# Designing an antibody against a ChrR-like cupin domain-containing protein

The target, a ChrR-like cupin domain-containing protein: MTHPEAIHFGENDLPFIDIGDGSQLKVLQLKRGEGLWIIENIFQAGYEVDKHKHTGPVWGYTSAGAWKYKEYDYVNRAGSFLYEPAGSVHTLQCVENNTRVWFQMYGSNINLDADDNITSIVDGQLTLDFYLAMCEEQGLPRPNVLVE

The starting antibody Fv, numbered sequentially along each chain: VH: QVQLQQSDAELVKPGASVKISCKASGYTNTNYKLHWAKQKPEQGLEWIGYIRPSNGKTKYNEKFKGKATLTADKSSSTAYMQLNSLTSEDSAVYFCKRFFFKHWGQGTTLTVSS VL: DIQMTQSPASLSVSVGETVTITCRASENIRFMVAWYQQKQGKSPQLLVYAASMKADGVPSRFSGSGSGTQYSLKINSLQSEDFGSYYCQHSDPDTWTFGGGTRLEIK

Modelled complex:
């Protein structure tokens, strides 16, 4: 019997796709049975993610720049650890150009309007499918995303 | 910051050819597909096809094969659409667009009249 | 070839109302749907991609939804600047198909 081996991606092993106005997305891992998805974003100042509710927990690590939730006073900067409990609701706002954040997420993001009506549901599978399509559209190398 | 700037409006005679340009600025990546669409006055949008400037690969809507020819100059970040054997049915606004970006080109109005 | 059937063709509504525009694909297109707004004399502008992902700078009153063959664009609490034409699009990497459009007019 062999031991499972660690899997490593260097900075350039998976591409970032453009998602508009200089902001970018990379998908690192999807585990369908666990509802796990791991992504990395580069956000530009003024980028926002509409009010949303997480069905599962989220961990975030900021490696560069600054971003915050409109609902709270703290600002995530390089070195910041963020834990978002399942059921948390917030509105993301990017403060500085070239803000880089790694997210580990379980479950889905439920997007909400101002009256708290559900407008859309985004999960790891949808995000992966979009990432792969955009790699093809943007002429980027076919990524070997870690998928289980 | 991505901008798509198209060439000016054209007034041409039936039977002529015209070449419409679309220059991308704000990116150095020429691997993106560049799509073209047609819109006749007060009508909907029709997809014409795309070109991938990095390798010249094209795909056409069957309706426009023989009518449209897509080319690109990678070094100038400019794509071109040539329309041949023009008739009044070709009078329209023609747009270029990169997939999933916020902005279309501003449109190039083509008027074919005798 | 994928067909996109958009309805209604036109709507006359008042500011503050909620509007739903639908688009039916001739076969399962797995959320590869975009929605555009076009003001008269202007280029179309992207509102929604991947069926439900809102483009940067698009107001929260716009939302997309759907799966399989049925997709919708919803505009809550319509504003005066929302009048114009709307198009759905099957947004496949290789080919595009536009819906017939919906003209949204003030009552």
């Amino acid at each position: 019997m062999t031991h499972p081996e660690a899997i490593h991606f260097g900075e350039n092993d998976l591409p970032f796709i453009d998602i508009g106005d200089g902001s970018q997305l990379k998908v690192l891992q999807l585990k369908r049975g666990e509802g796990l998805w791991i992504i990395e974003n580069i956000f530009q100042a003024g980028y926002e993610v509409d009010k949303h509710k997480h069905t599962g927990p989220v961990w975030g690590y900021t490696s560069a720049g600054a971003w915050k939730y409109k609902e709270y006073d703290y600002v995530n900067r390089a070195g910041s650890f963020l834990y978002e409990p399942a059921g948390s609701v917030h509105t993301l706002q990017c403060v500085e150009n070239n803000t880089r954040v790694w997210f580990q997420m379980y479950g889905s993001n439920i997007n909400l309007d101002a009256d708290d009506n559900i407008t859309s549901i985004v999960d790891g599978q949808l995000t992966l499918d979009f990432y792969l399509a955009m790699c093809e559209e943007q002429g980027l190398p076919r990524p070997n995303v870690l998928v289980e | 910051q991505v901008q798509l700037q198209q060439s000016d409006a054209e007034l041409v005679k039936p039977g002529a050819s015209v070449k419409i340009s679309c220059k991308a600025s704000g990116y150095t990546n020429t691997n993106y597909k560049l799509h073209w669409a047609k819109q006749k006055p007060e009508q909907g949008l029709e997809w014409i096809g795309y070109i991938r400037p990095s390798n010249g690969k094209t795909k056409y809507n069957e309706k426009f094969k023989g009518k449209a020819t897509l080319t690109a100059d990678k070094s100038s970040s400019t794509a071109y659409m040539q329309l041949n054997s023009l008739t009044s049915e070709d009078s329209a606004v023609y747009f270029c667009k990169r997939f999933f970006f916020k902005h279309w080109g501003q449109g190039t109005t083509l008027t074919v009249s005798s | 070839d994928i067909q996109m059937t958009q309805s209604p063709a036109s709507l006359s509504v008042s500011v503050g109302e909620t509007v739903t525009i639908t688009c039916r694909a001739s076969e399962n297109i797995r959320f590869m749907v975009a929605w555009y707004q076009q003001k008269q004399g202007k280029s179309p502008q992207l509102l929604v991609y991947a069926a439900s992902m809102k483009a940067d700078g698009v107001p929260s009153r716009f939302s997309g939804s759907g799966s399989g063959t049925q997709y919708s664009l919803k505009i809550n609490s319509l504003q005066s600047e929302d009048f114009g034409s709307y198009y759905c699009q099957h947004s496949d990497p290789d080919t595009w198909t536009f819906g017939g459009g919906t003209r949204l007019e003030i009552k």

Every structure here, and every verdict on whether a swap helps, harms or preserves binding, is computed rather than measured.

## Candidate 1

Frankly, is heavy-chain K33Y bad news for binding? Yes, predicted binding suffers badly.

In the starting design, Lys33 of CDR-H1 forms a salt bridge with target Glu136, rests against target Glu137 and shares a backbone-to-backbone hydrogen bond with it. With tyrosine there, no reliable complex emerges, perhaps because the broad ring fits poorly against this helix. The starting design remains the template, the best design so far and the base for the next swap.

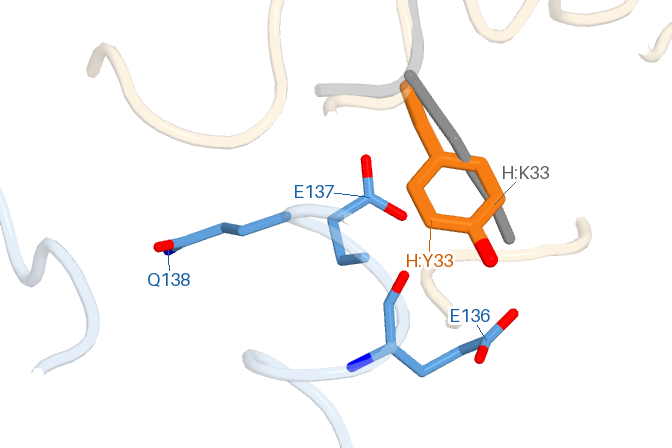
Heavy-chain K33Y laid onto the earlier pose, with the old side chain gray, the new one orange, and target Glu136, Glu137 and Gln138 blue. Here and below, any dashes link polar atoms that lie close in one sampled model; the text counts only contacts that most of the models share.

## Candidate 2

If the template acquires light-chain F31L, which way does binding move? Sharply upward, the prediction says.

Phe31 in CDR-L1 has no consistent partner, whereas leucine settles against target Leu126. The light chain also gains contacts elsewhere: Tyr49 hydrogen-bonds to the backbone of target Ile19, Ser65 meets target Thr119, and Gly66 bonds to that threonine backbone to backbone. The smaller hydrophobic side chain may let the whole chain sit more snugly. F31L joins the template.

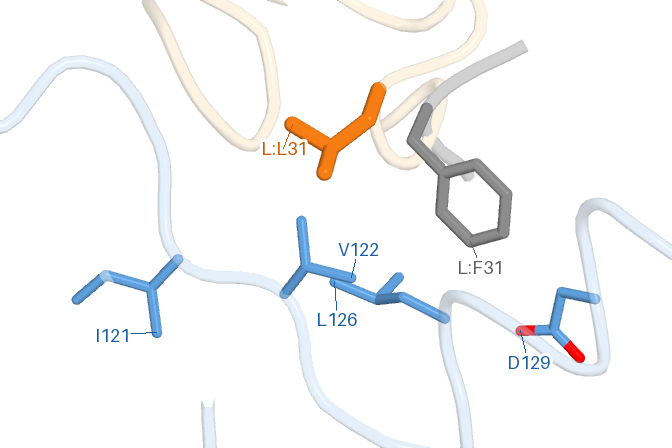
Light-chain F31L beside target Ile121, Val122, Leu126 and Asp129.

## Candidate 3

Pick the word for binding with heavy-chain K33N plus light-chain M32N and K54H: stronger or weaker? Weaker, by a wide predicted margin.

In the template, heavy-chain Lys33 pairs with target Glu136, light-chain Lys54 pairs with target Asp50, and light-chain Met32 grazes target Ala133. The candidate cannot be placed with confidence. Removing both positive charges opposite an acidic surface may contribute, but no single swap can be blamed, and none is kept.

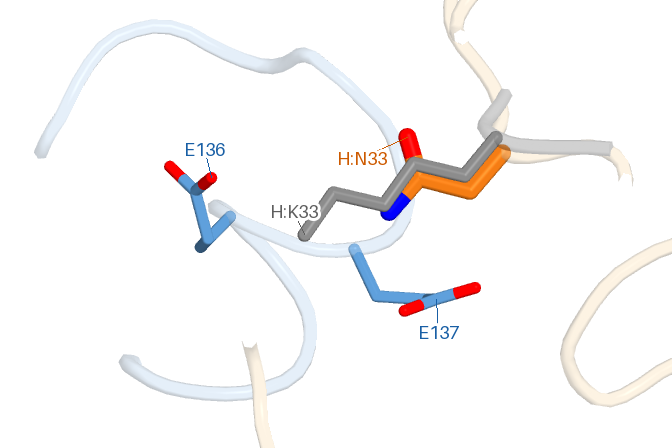
Heavy-chain K33N laid onto the earlier pose, near target Glu136 and Glu137.

## Candidate 4

Is light-chain M53F bad news for binding? No, good news: predicted binding rises.

Met53 in CDR-L2 only brushes target Tyr47, while phenylalanine lies against Val122 on a target strand. A stiff, nonpolar ring is a reasonable neighbor for valine, although that contact need not be the source of the gain. The template takes on M53F.

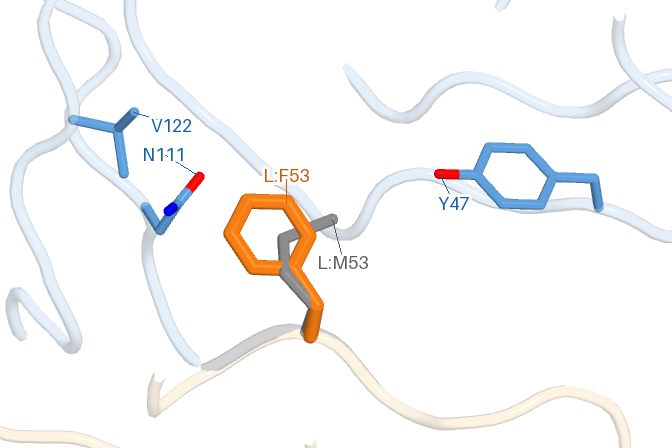
Light-chain M53F with target Tyr47, Asn111 and Val122.

## Candidate 5

Suppose the template receives heavy-chain Y32I, K33R and F99R: where does binding go? Steeply downward, by prediction.

Heavy-chain Tyr32 normally hydrogen-bonds to target Asp18 and leans on target Gln138. Heavy-chain Lys33 engages target Glu136 and Glu137, and Phe99 of CDR-H3 covers target Met134 and Glu137. No dependable arrangement survives the swaps. Extra positive charge apparently cannot replace the fit of these side chains, and the template stays unchanged.

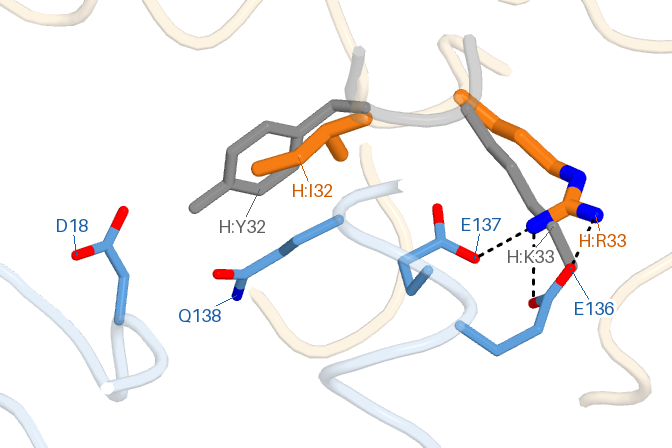
Heavy-chain K33R and Y32I near target Asp18, Glu136, Glu137 and Gln138.

## Candidate 6

Does light-chain S52N make binding stronger or weaker? Much weaker, as computed.

Ser52 in CDR-L2 hydrogen-bonds to target Ser120, and so does asparagine. What disappears is the neighboring contact between light-chain Phe53 and target Val122. The longer side chain may crowd the loop against the strand, but the contacts hardly explain so large a drop. Serine stays.

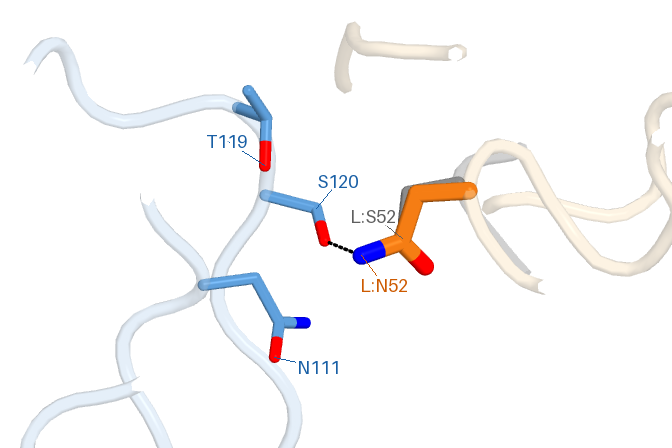
Light-chain S52N beside target Asn111, Thr119 and Ser120.

## Candidate 7

Do heavy-chain R52Y and F100Y, together with light-chain Y49I, spell trouble? Yes, expected binding suffers severely.

The template's heavy-chain Arg52 holds target Glu136 by a salt bridge and a hydrogen bond to its backbone. Heavy-chain Phe100 presses on target Phe130 and Met134, and light-chain framework residue Tyr49 also meets Phe130. The candidate has no convincing bound position. Disturbing that aromatic cluster is one possible cause, though the effects cannot be separated. All three swaps are dropped.

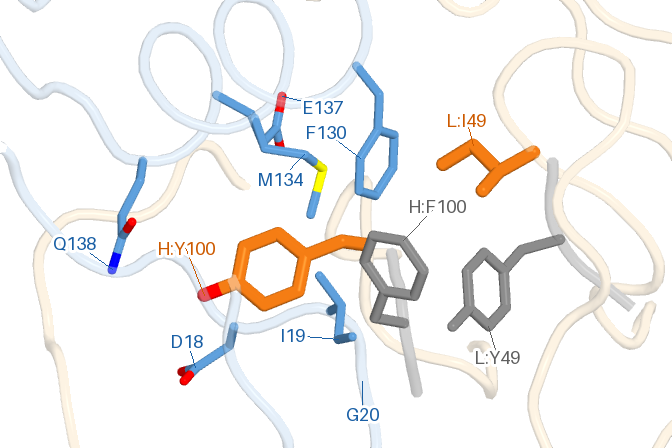
Heavy-chain F100Y and light-chain Y49I amid target residues including Asp18, Ile19, Phe130 and Met134.

## Candidate 8

Imagine light-chain F53V in the template: which direction does binding take? Probably none; the prediction stays about flat.

Phe53 touches target Val122, while the shorter valine finds no lasting partner. That contact therefore looks dispensable, and the earlier gain may owe more to removing methionine than to adding a ring. The template keeps phenylalanine.

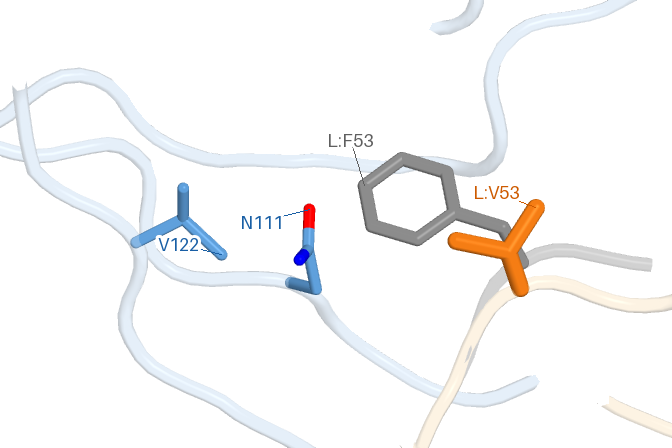
Light-chain F53V near target Asn111 and Val122.

## Candidate 9

Which word suits binding with heavy-chain N31G plus light-chain R30D and K54R: stronger or weaker? Neither; it is predicted to be about equal.

Heavy-chain Asn31 rests against target Gly139, and glycine replaces that contact with a hydrogen bond between backbones. Light-chain Asp30 loses arginine's salt bridge to target Asp129 but still touches target Leu126. Light-chain Arg54 keeps lysine's bridge to target Asp50 and adds one to target Glu48. Gains and losses may cancel, or each may be small. The template is unchanged.

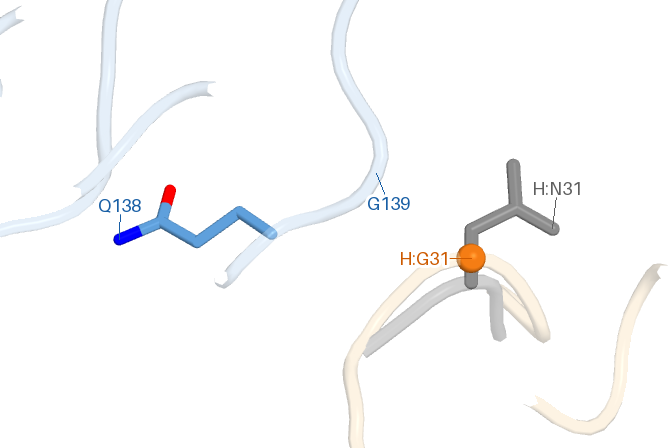
Heavy-chain N31G beside target Gln138 and Gly139.

## Candidate 10

Honestly, is light-chain R30Y bad news? Yes, modelled binding falls a long way.

Arg30 in CDR-L1 lies along target Leu126 and pairs its charged tip with target Asp129. Tyrosine yields no trustworthy complex. Since the previous candidate tolerates aspartate here, albeit alongside other swaps, the ring's shape may matter more than the missing charge. Arginine stays.

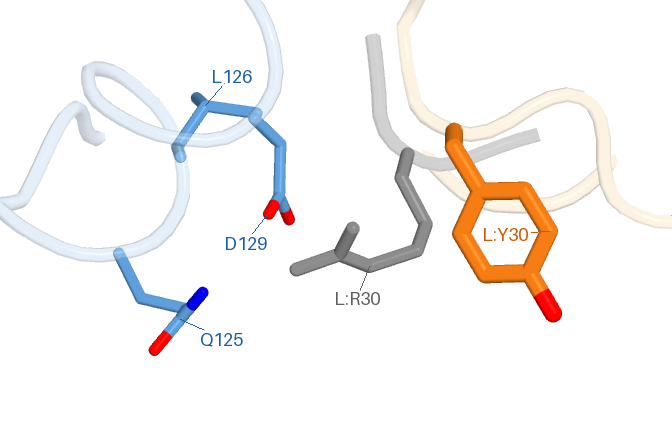
Light-chain R30Y with target Gln125, Leu126 and Asp129.

## Candidate 11

Were the template to acquire light-chain L31I, how would binding move? Downward, according to the prediction.

Leu31 reaches both Ser120 on a target strand and Leu126 on the target helix. Isoleucine retains only the latter contact. The two side chains are equal in size, so branching closer to the backbone probably spoils the fit. The template keeps leucine.

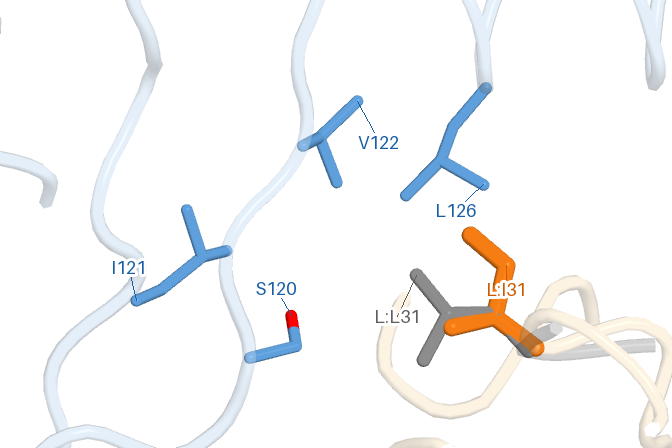
Light-chain L31I among target Ser120, Ile121, Val122 and Leu126.

## Candidate 12

Stronger or weaker: which describes binding with light-chain L31A? Far weaker, as modelled.

Alanine gives up target Ser120 and scarcely reaches target Leu126, and the antibody shifts. Light-chain Met32 and Ser52 pick up contacts with target Ala133 and Ser120, respectively. However, heavy-chain Lys33 no longer rests against target Glu136, and heavy-chain His35 loses its hydrogen bond to target Glu137. Leucine's bulk seems to help position both chains, and it stays.

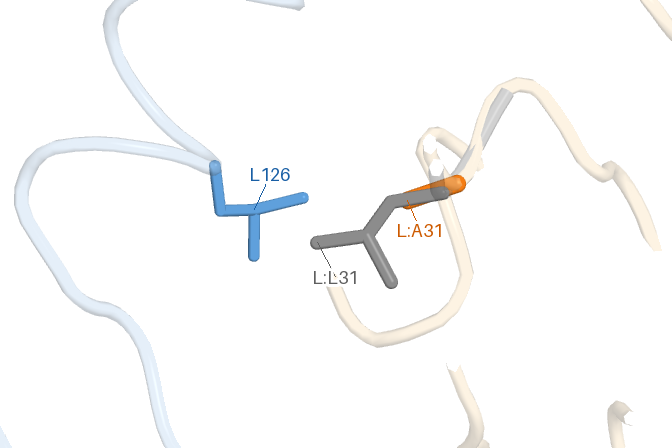
Light-chain L31A near target Leu126, with the old binder laid onto the new pose.

## Candidate 13

Is heavy-chain K33R, on its own, bad for binding? Yes, predicted binding declines.

Lysine forms a salt bridge with target Glu136, and arginine bridges to both that residue and target Glu137. Around it, though, heavy-chain Tyr32 and His35 lose their hydrogen bonds to target Asp18 and Glu137, and light-chain Pro93 leaves target Ala133. Accommodating the larger side chain appears to cost more than the new bridge returns. The swap is discarded.

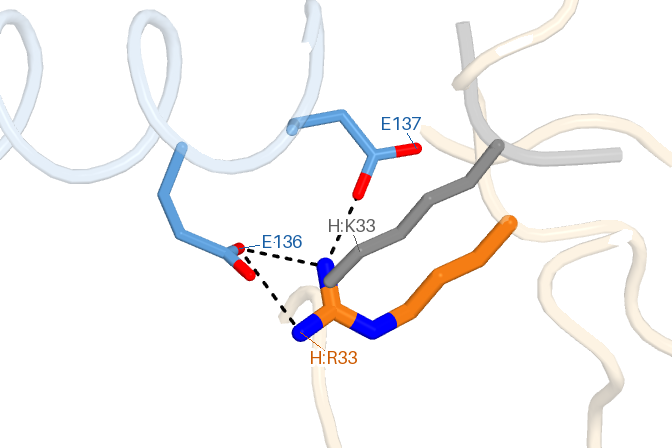
Heavy-chain K33R beside target Glu136 and Glu137.

## Candidate 14

If light-chain R30P enters the template, where does binding head? A long way down, by computation.

Proline touches target Asp129 but lacks arginine's salt bridge to it and its contact with target Leu126. Light-chain Pro93 also parts from target Ala133. Proline restricts the backbone and may distort CDR-L1, compounding those losses. The template retains arginine.

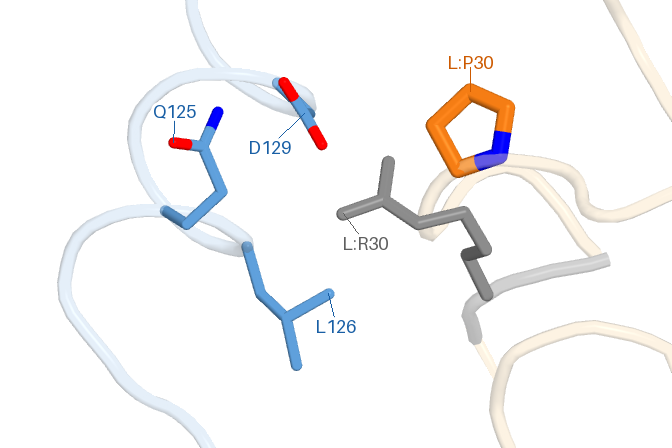
Light-chain R30P near target Gln125, Leu126 and Asp129.

## Candidate 15

Choose a word for binding with heavy-chain F100W plus light-chain L31I and K54R: stronger or weaker? Weaker, the prediction says.

Heavy-chain Trp100 keeps target Phe130 but trades target Met134 for Ala133. Light-chain Ile31 trades target Ser120 for Asp129, and light-chain Arg54 preserves the bridge to target Asp50. The antibody repositions, gaining contacts such as a salt bridge from heavy-chain Arg98 to target Glu137, while heavy-chain Tyr32 loses target Asp18 and Gln138. L31I is unfavorable alone, so tryptophan's own effect is uncertain. Nothing carries forward.

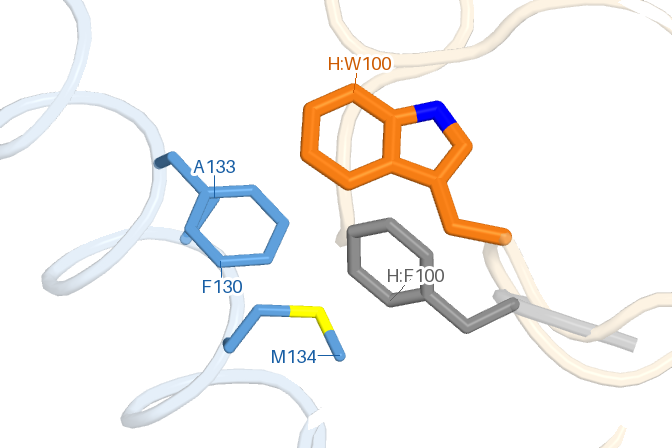
Heavy-chain F100W with target Phe130, Ala133 and Met134, the old binder laid onto the new pose.

## Candidate 16

Is heavy-chain R52H with light-chain L31E and Y49M bad news? Yes, computed binding drops steeply.

In the template, heavy-chain Arg52 pairs with target Glu136, light-chain Leu31 spans target Ser120 and Leu126, and light-chain Tyr49 meets target Phe130. The candidate's placement is too uncertain to reveal new contacts. A glutamate beside a nonpolar patch on an acidic target is a plausible, unproven culprit. The template stands.

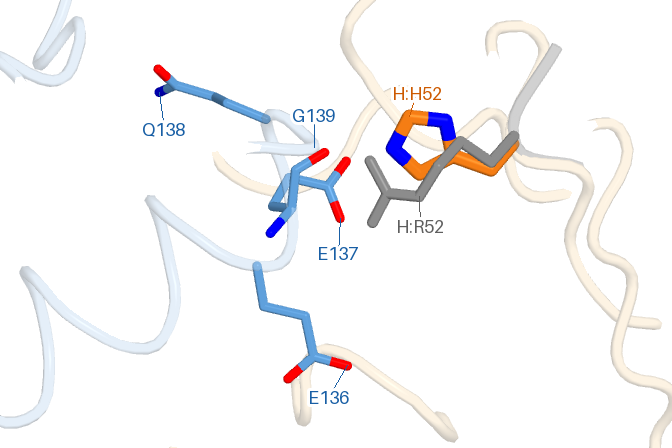
Heavy-chain R52H near target Glu136, Glu137, Gln138 and Gly139.

## Candidate 17

Suppose the template acquires heavy-chain K33N, R52S and K57R: which way does binding move? Upward, as predicted.

On the heavy chain, Asn33 retains lysine's packing and backbone hydrogen bond with target Glu137, but not its bridge to target Glu136. In CDR-H2, Ser52 also gives up a bridge to that glutamate and finds no regular partner, while Arg57 only skims it, as lysine does. Heavy-chain Tyr32 gains packing against target Asp18.

Those salt bridges thus appear unnecessary in this combination, and smaller side chains may let CDR-H1 settle better. No swap earns the credit alone, and K33N fares very differently among its companions in candidate 3. All three join the template.

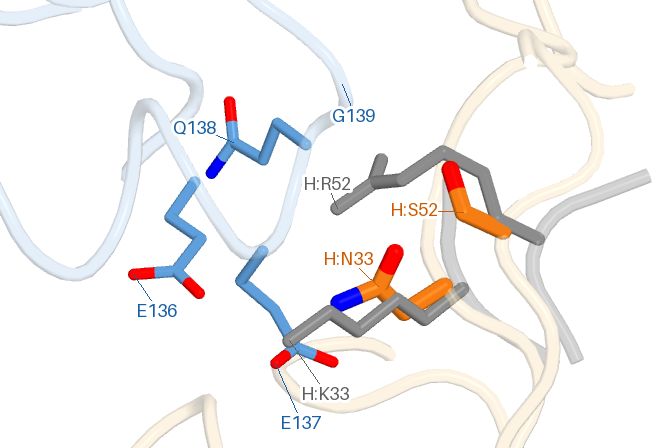
Heavy-chain K33N and R52S beside target Glu136, Glu137, Gln138 and Gly139.

## The resulting design

Candidate 17 is the best overall, with predicted binding far above that of the start. It carries light-chain F31L and M53F and heavy-chain K33N, R52S and K57R, and its interface is modelled with confidence.

Its sequence: VH: QVQLQQSDAELVKPGASVKISCKASGYTNTNYNLHWAKQKPEQGLEWIGYISPSNGRTKYNEKFKGKATLTADKSSSTAYMQLNSLTSEDSAVYFCKRFFFKHWGQGTTLTVSS VL: DIQMTQSPASLSVSVGETVTITCRASENIRLMVAWYQQKQGKSPQLLVYAASFKADGVPSRFSGSGSGTQYSLKINSLQSEDFGSYYCQHSDPDTWTFGGGTRLEIK

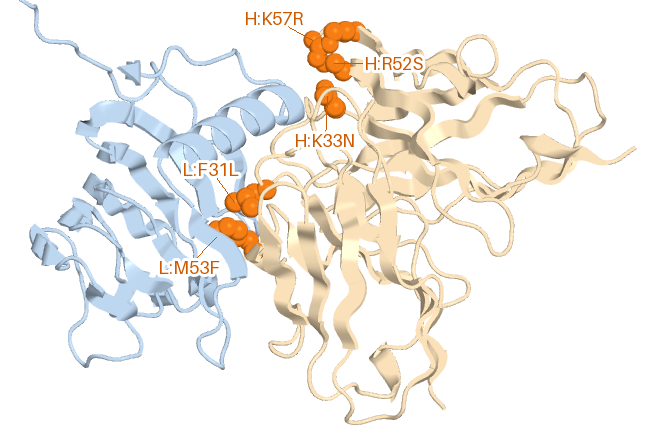
The whole final complex, with the target pale blue, the binder pale orange and side chains that differ from the start as orange spheres.

## What this target wants

The predictions favor well-fitted nonpolar side chains along the target helix running from Leu126 to Gln138. The clearest preference is for leucine at light-chain position 31, between target Ser120 and Leu126: isoleucine does worse, and phenylalanine and alanine far worse. Heavy-chain Phe99 and Phe100 and light-chain Tyr49 cover the patch around target Phe130 and Met134. These aromatics seem worth preserving, though they are only changed alongside other swaps.

Near the helix's end, the favored design holds target Glu137 through heavy-chain His35 and the backbone of heavy-chain position 33, while heavy-chain Tyr32 reaches target Asp18. Compact, polar heavy-chain Asn33 and Ser52, accompanied by Arg57, are preferred to the original set with its bridges to target Glu136.

On the light chain, the predictions support small Ser52 against target Ser120, Arg30 beside target Leu126 and Asp129, and phenylalanine or valine at position 53. Either lysine or arginine at position 54 can pair with target Asp50.

They argue against tyrosine or arginine at heavy-chain position 33, tyrosine or proline at light-chain position 30, and asparagine at light-chain position 52. Even on this acidic surface, they favor preserving the surrounding fit over adding a salt bridge that disturbs it.